A nanobody against the mercury-binding protein MerP

An aspartate near the end of a helix, with a glutamate right beside it, marks this site on MerP, the binding protein of a MerTP family mercury permease from Actinomycetota. The surrounding surface is strongly acidic, broken by helical alanines and the hydrophobic side chains of a neighbouring strand.

The target sequence is: MSEFTADGTDRTTTLKISGLTCEHCVAHVTEELEALPGVKNVSVILNKGGQSVATVVSDVVVDDAALAAAVDEAGDYVLDAVERDAV

The starting nanobody is: EVQLVESGGGLVQPGGSLTLSCAASGFTFSYARMAWYRQAPGKKRELVAGISSRGRTDYMDSVKGRFTISRDNAKNSVYLQMNSLRAEDTAVYYCATRVLVPEGGILRPEELWGQGTLVTVSS

Predicted complex (target, then binder):
């Protein structure tokens, strides 16, 4: 079951990530992002050969350096963009 | 402002060793992936080695087993130990990182580089 957003203060942060090639890559990125304080849900749409999109739902502002560190720790991936409070 | 200052380059004979250092400032070093790149005359700049914030390393194939990247977060420094040097390792070596910078409503990576340090491997 997907986690529901309940409190109206949740924030959505969109990450564009290059270098993801498979479901194991997605799992590693998801695990690292979910471990960040205040993160409630992470959803990744894999786009092989292009920019994959991770959507991070949190109840706090997640520090941009921490987002970049999490993606980098998951593997040899490149964080290309961060959009805070995306629609 | 972000500064990356490389040192330790010089002339060395084949088979020799050299340690490059990079002092970093102006960003949260402990969260940043750091990397060494090199550029030989007439060639494209290439990634030599990288190190994640937690110390996970990666290397280009031709330097594996010969080069070691390391970091000291207390000194905001990254190092490249180069052993068994060969003529093809001759290049300007650059310390690099990526930081996220605002560009309109989006944060995008900006690659930041030092001025480089020359390594010459010659008989």
């Amino acid at each position: 079951m997907s986690e529901f957003t309940a409190d109206g203060t949740d924030r959505t942060t969109t990450l564009k990530i290059s270098g993801l090639t498979c479901e194991h890559c997605v799992a590693h990125v998801t695990e690292e992002l979910e471990a960040l304080p205040g993160v409630k849900n992470v959803s990744v749409i894999l786009n092989k050969g292009g920019q994959s999109v991770a959507t991070v739902v949190s109840d706090v502002v997640v520090d941009d350096a921490a987002l970049a560190a999490a993606v980098d720790e998951a593997g040899d991936y490149v964080l290309d963009a961060v959009e805070r409070d995306a629609v | 402002e972000v500064q990356l200052v490389e040192s330790g380059g010089g002339l060395v004979q084949p088979g020799g060793s050299l340690t490059l250092s990079c002092a970093a400032s102006g960003f949260t070093f402990s969260y940043a992936r750091m990397a060494w790149y090199r550029q030989a005359p007439g060639k494209k700049r290439e990634l030599v080695a990288g190190i994640s914030s937690r110390g996970r390393t990666d290397y280009m194939d031709s330097v594996k087993g010969r080069f070691t990247i390391s970091r000291d977060n207390a000194k905001n420094s990254v190092y490249l130990q180069m052993n068994s040097l060969r003529a093809e390792d001759t290049a300007v070596y650059y310390c690099a990182t990526r930081v996220l910078v605002p560009e309109g409503g989006i944060l995008r990576p900006e690659e930041l580089w030092g001025q480089g340090t020359l390594v010459t491997v010659s008989s």

All structures and changes in binding described here are computational predictions, not experimental observations. Residues are numbered sequentially along each chain, without an antibody numbering scheme.

At the start, CDR1 sets Tyr31 against the target's Ala65, and its Arg33 forms a salt bridge with the target's Asp72. In CDR2, Ser52, Arg54 and Arg56 reach the target's Glu73, Glu32 and Asp76, respectively. CDR3 lies along the target strand from Leu79 to Glu83. Each step modifies the best design so far, called the parent, and is compared with it.

The first step combines R54K with L100T, and computed binding goes down sharply. In the parent, Arg54 pairs with the target's Glu32 and leans on Glu73, while Leu100 in CDR3 covers the target's Asp64 and Leu79. The variant cannot be placed reliably. Lysine lacks arginine's broad guanidinium group and threonine has less reach than leucine, so either could be responsible.

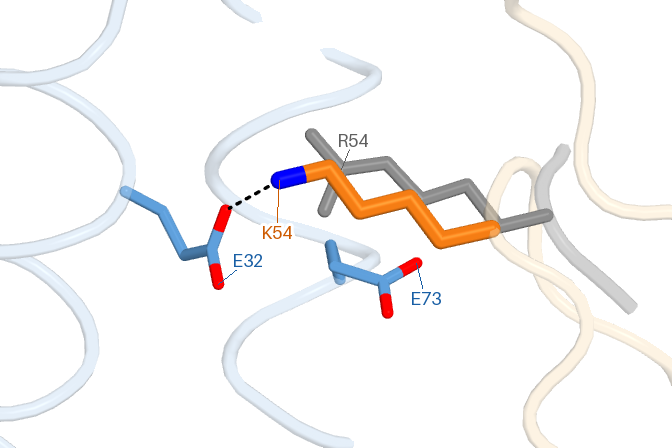
R54K beside the target's Glu32 and Glu73, with the old side chain in gray, the new one in orange and target residues in blue. Throughout, dashed lines are the polar contacts of just the one model drawn; the text follows the consensus of the predictions, so the two can differ.

Y31N with S53I is predicted to impair binding severely. Asparagine removes the CDR1 ring that rests on the target's Ala65, and isoleucine adds branched bulk where Ser53 of CDR2 just grazes the target's Ala69, Asp72 and Glu73. No dependable complex emerges, and the effects cannot be separated.

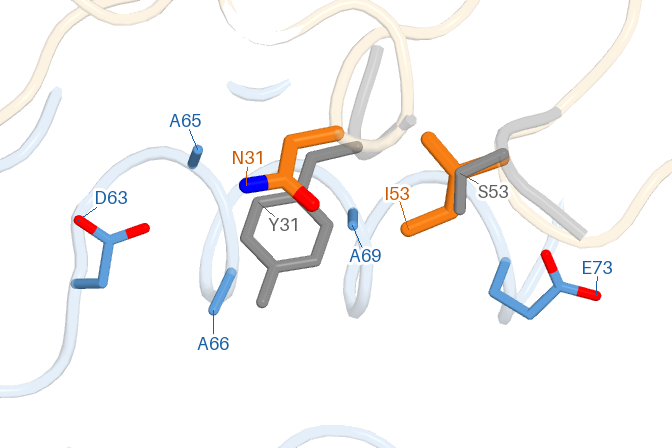
S53I and Y31N, overlaid on the parent's pose, near the target's Ala65, Ala69 and Glu73.

In CDR3, I106H with P109K is strongly disfavored by the calculation. Ile106 lies against the target's Glu83, and Pro109 against its Leu79 and Asp80, but their replacements have no trustworthy bound position. Lysine might seem suited to an acidic surface, yet the loss of nonpolar packing or of proline's rigidity may outweigh any attraction.

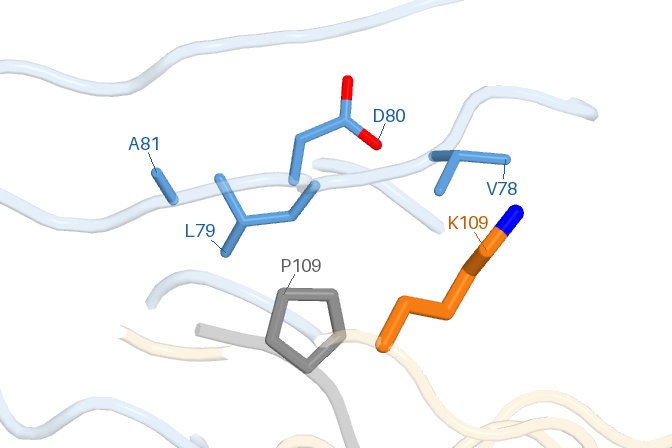
P109K alongside the target strand from Val78 to Ala81.

With Y31L alone, the nanobody is expected to be a stronger binder, and it becomes the parent. Leucine keeps tyrosine's contact with the target's Ala65 and adds Ala69, one helical turn along. A compact aliphatic side chain plausibly fits these methyl groups better than a phenol ring does. Nearby, the binder's Ser53 and the backbone of Arg54 gain hydrogen bonds to the target's Glu73.

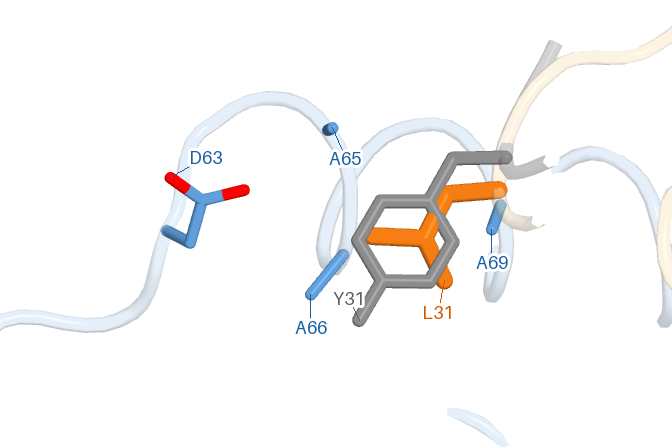
Y31L with the target's Asp63, Ala65, Ala66 and Ala69.

L107V in CDR3 sends computed binding far down. Leu107 touches the target's Asp64 and Val82, and its backbone hydrogen-bonds to that of Val82. Valine could in principle keep this bond and is usually comfortable in a strand, but the variant has no reliable pose, so the contacts leave the loss unexplained.

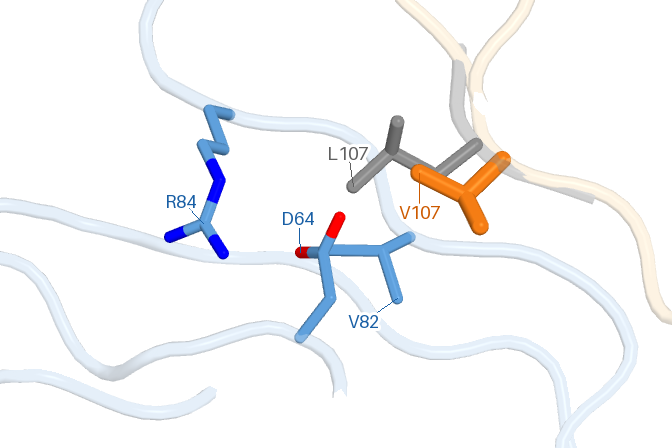
L107V among the target's Asp64, Val82 and Arg84.

S52H together with L107S is predicted to improve binding, and both are carried forward. In CDR2, His52 trades serine's hydrogen bond to the target's Glu73 for a hydrogen bond and packing with Asp72. In CDR3, Ser107 keeps the backbone link to the target's Val82 and replaces leucine's packing with a hydrogen bond to Asp64. Both offer a donor to a carboxylate, though neither is tested alone.

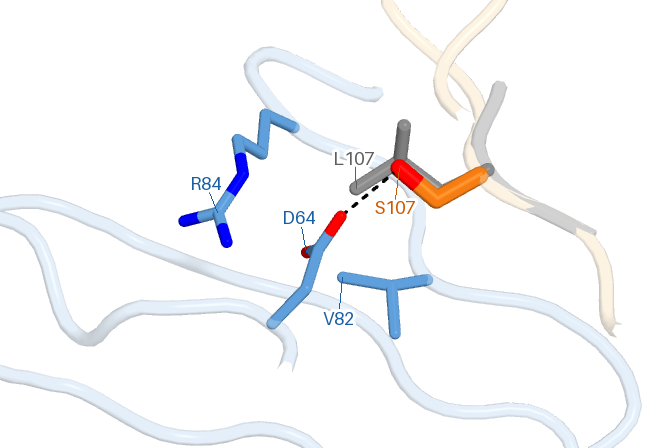
L107S with the target's Asp64, Val82 and Arg84.

The variant carrying H52R and R54H is expected to be a weaker binder. Arg52 looks well connected, forming salt bridges with the target's Asp72 and Asp76 and hydrogen bonds to its backbone at Asp72 and Gly75. His54 still engages the target's Glu73, but the salt bridge to Glu32 is gone. Where an arginine sits may therefore matter more than how extensive its contacts look.

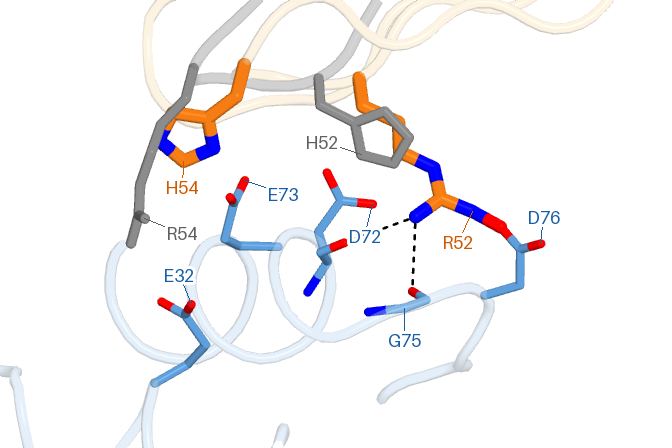
H52R and R54H facing the target's Glu32, Asp72, Glu73, Gly75 and Asp76.

Next come R33F and S53R, and computed binding drops steeply. Phe33 rests on the target's Asp72, which is all that Arg33 does in this parent, although it gives up a positive charge. Arg53 lies against the target's Ala69 and loses serine's side-chain and backbone hydrogen bonds to Glu73. Those bonds are a likely cost, but the CDR1 substitution may contribute.

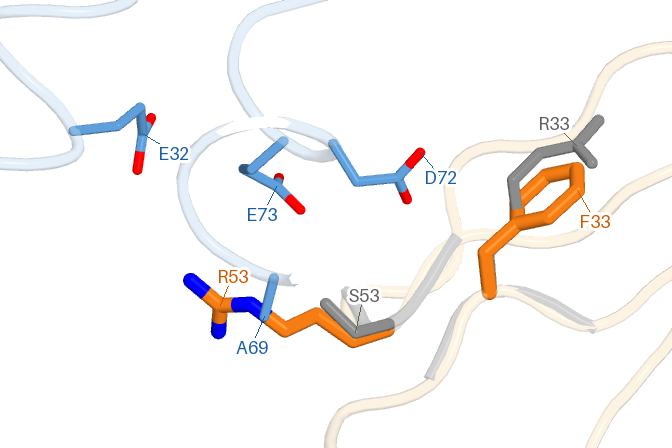
S53R and R33F near the target's Glu32, Ala69, Asp72 and Glu73.

At the same positions, R33K with S53Y is disfavored by the calculation. Lys33 preserves both the charge and the contact with the target's Asp72. Tyr53 spreads over the target's Ala69 and Glu73 without serine's hydrogen bonds, suggesting that extra packing does not make up for a close polar fit.

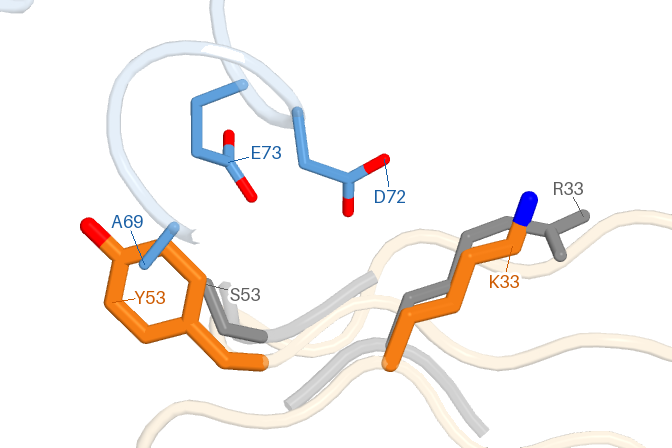
S53Y and R33K with the target's Ala69, Asp72 and Glu73.

E103S leaves computed binding essentially unchanged, and the parent is retained. Neither glutamate nor serine at this CDR3 position makes lasting contact with MerP. Removing a negative charge that stays clear of the interface seems to bring little, even against so acidic a target.

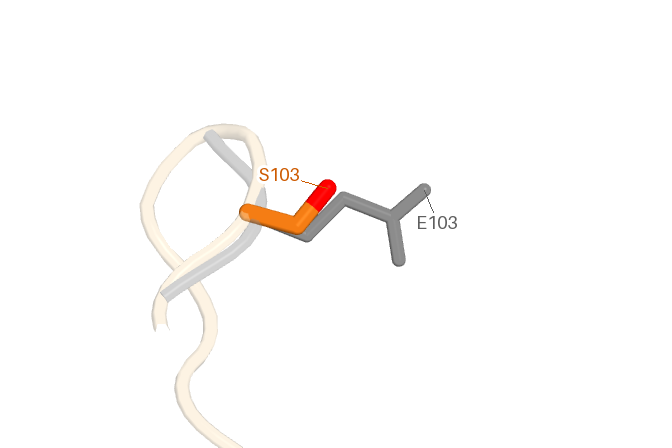
E103S in the binder, with no target residue near enough to be drawn.

Combining T28G with R98Y is predicted to impair binding. Thr28 in CDR1 only brushes the target's Ala65, and glycine loses even that. In CDR3, Arg98 skims the target's Val78, whereas tyrosine skims Leu79. Such marginal contacts explain little, though a looser CDR1 or the lost positive charge could matter.

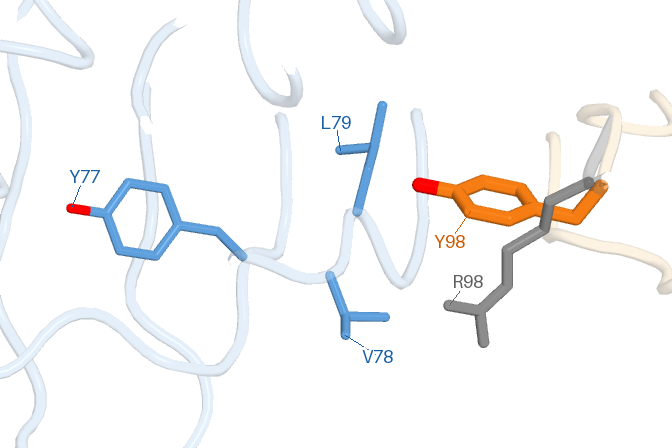
R98Y beside the target's Tyr77, Val78 and Leu79.

S53R paired with G105S is expected to give a much weaker binder. In the parent, Ser53 hydrogen-bonds to the target's Glu73, and Gly105 in CDR3 makes a main-chain hydrogen bond with the backbone of the target's Arg84. The variant finds no convincing placement. Arginine may crowd the helix, while serine may restrict a loop shape that glycine allows.

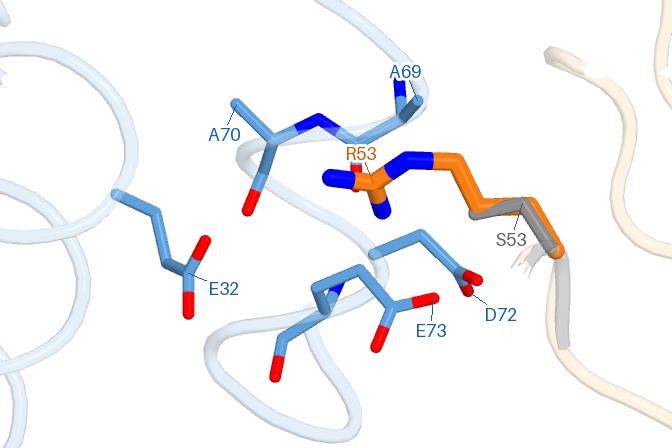
S53R, overlaid on the parent's pose, near the target's Glu32, Ala69, Asp72 and Glu73.

The calculation heavily disfavors S53D with R54Y. Asp53 loses the hydrogen bonds to the target's Glu73 and brings its negative charge close to that of Asp72. Tyr54 still leans on the target's Glu73, but gives up the backbone bond to it and the salt bridge to Glu32. The disturbance also spreads, as the binder's Arg33 and His52 stop packing against the target's Asp72 and its Arg56 releases that residue's backbone.

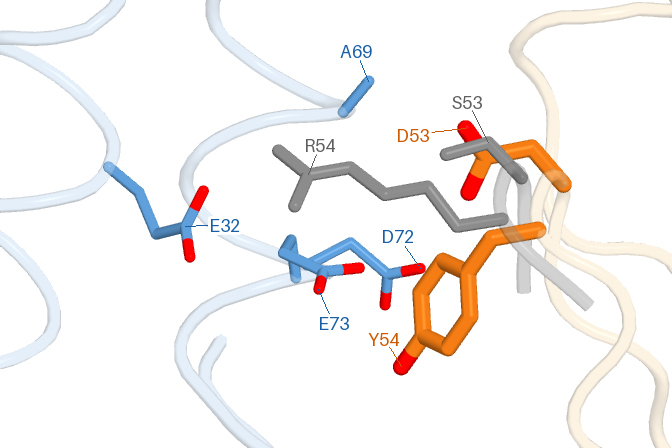
S53D and R54Y facing the target's Glu32, Ala69, Asp72 and Glu73.

With S107P, computed binding goes down a long way. Ser107 hydrogen-bonds to the target's Asp64 and pairs with its backbone at Val82. Proline has neither a hydroxyl nor an amide hydrogen, so it probably disrupts both interactions. That reading rests on chemistry, since the variant's bound position is uncertain.

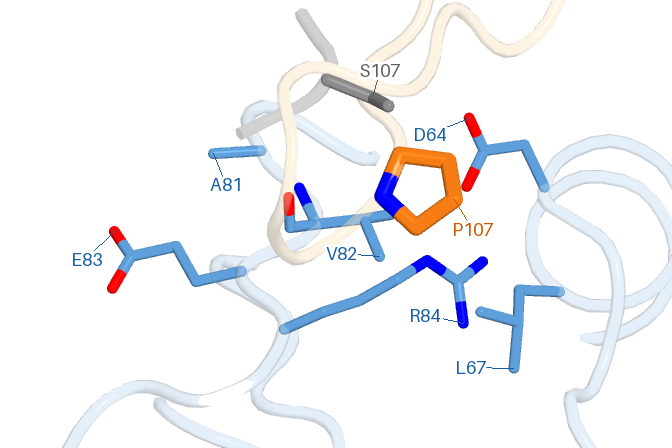
S107P, overlaid on the parent's pose, with the target's Asp64, Leu67 and Ala81 to Arg84.

G105D and I106Y together are predicted to impair binding. Asp105 retains the backbone bond to the target's Arg84, and Tyr106 keeps isoleucine's contact with the target's Glu83 while adding Ala81. The contacts do not account for the decline. Strain from replacing glycine, or another carboxylate near an acidic strand, might.

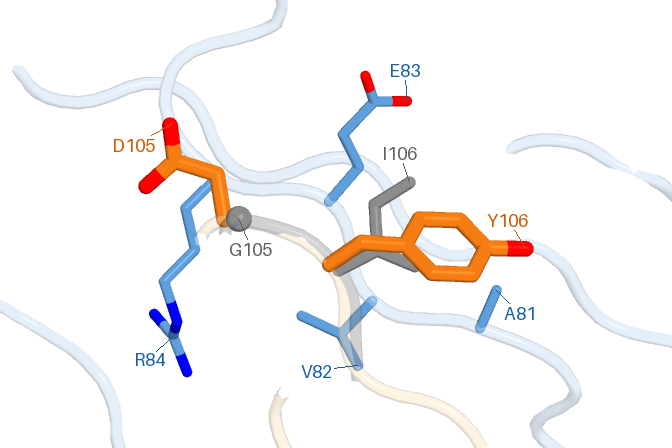
I106Y and G105D along the target's Ala81, Val82, Glu83 and Arg84.

H52T with E103S is favored by the calculation, and this variant becomes the parent. Thr52 sits against both Asp72 and Glu73 of the target, with a hydrogen bond to Glu73 in place of histidine's to Asp72. It offers a serine-like hydroxyl plus a methyl group for packing. The binder's Ser103 still has no steady contact, and since E103S alone is neutral, threonine is the likely source of the gain.

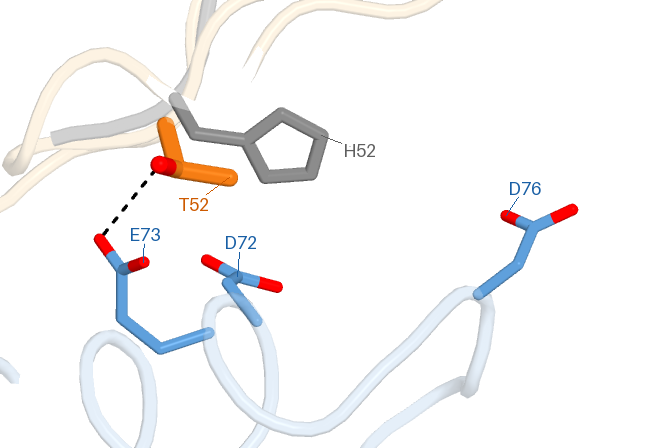
H52T beside the target's Asp72, Glu73 and Asp76.

T52S with S53R is predicted to impair binding greatly. Ser52 keeps the hydrogen bond and packing with the target's Glu73 but lets go of Asp72. Arg53 makes only glancing contact with the target's Glu32, Ala69 and Glu73, in place of serine's hydrogen bonds. S53R accompanies a large predicted loss with each of its partners, which suggests a poor fit despite the complementary charge.

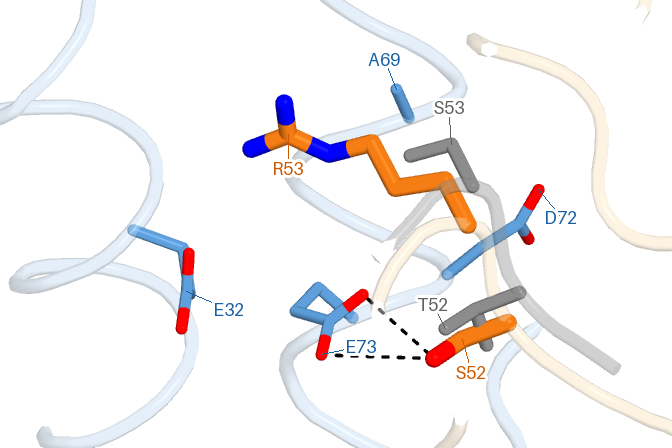
T52S and S53R near the target's Glu32, Ala69, Asp72 and Glu73.

A nanobody with R33G and R56Y is expected to be a far weaker binder. Gly33 has no side chain to lay against the target's Asp72 and scarcely reaches it. Tyr56 loses arginine's hydrogen bond to the backbone of that same aspartate and finds no stable partner. The lost hold on Asp72 and the reduced positive charge could both contribute.

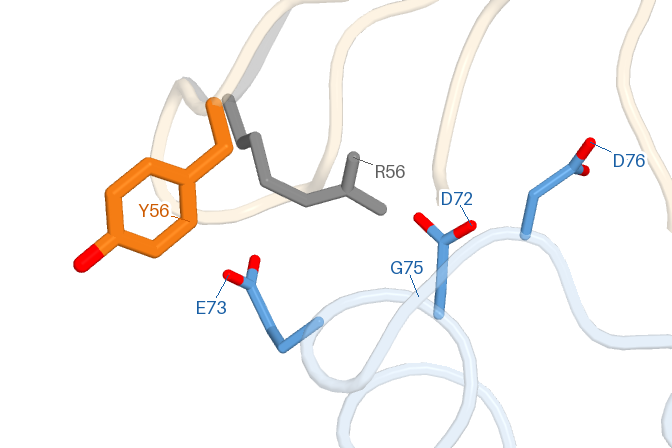
R56Y with the target's Asp72, Glu73, Gly75 and Asp76.

The best design overall carries Y31L, S52T, E103S and L107S, with position 52 having passed through histidine. Its interface is modelled with confidence, and it is expected to be a much stronger binder than the starting nanobody.

Its sequence is: EVQLVESGGGLVQPGGSLTLSCAASGFTFSLARMAWYRQAPGKKRELVAGITSRGRTDYMDSVKGRFTISRDNAKNSVYLQMNSLRAEDTAVYYCATRVLVPSGGISRPEELWGQGTLVTVSS

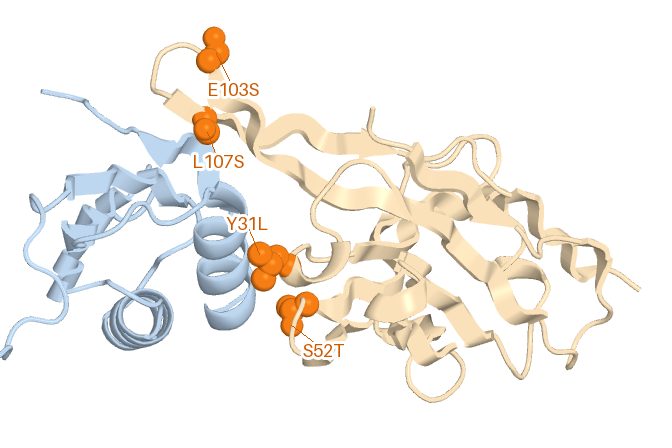
The whole final complex, with the target in pale blue, the binder in pale orange and the side chains that differ from the start as orange spheres.

Against the MerP helix, the predictions favor an aliphatic side chain at binder position 31, over the target's Ala65 and Ala69, and small hydroxyl-bearing residues at 52 and 53, hydrogen-bonded to the target's Glu73. Around these they favor keeping arginines at 33 and 56, against the target's Asp72, and at 54, reaching its Glu32. Along the strand, the preferred CDR3 uses Gly105 and Ser107 to bond to the target backbone at Arg84 and Val82, with the serine also engaging Asp64. The binder's Leu100, Ile106 and Pro109 supply nonpolar packing alongside.

The predictions argue against bulk or negative charge at binder position 53, valine or proline at 107, and removing the interface arginines or the CDR3 packing residues. Much of this evidence comes from paired substitutions, so individual blame remains tentative. Acidic as the site is, added positive charge is not enough to raise computed binding, and the calculation appears to prefer side chains sized to preserve close hydrogen bonds.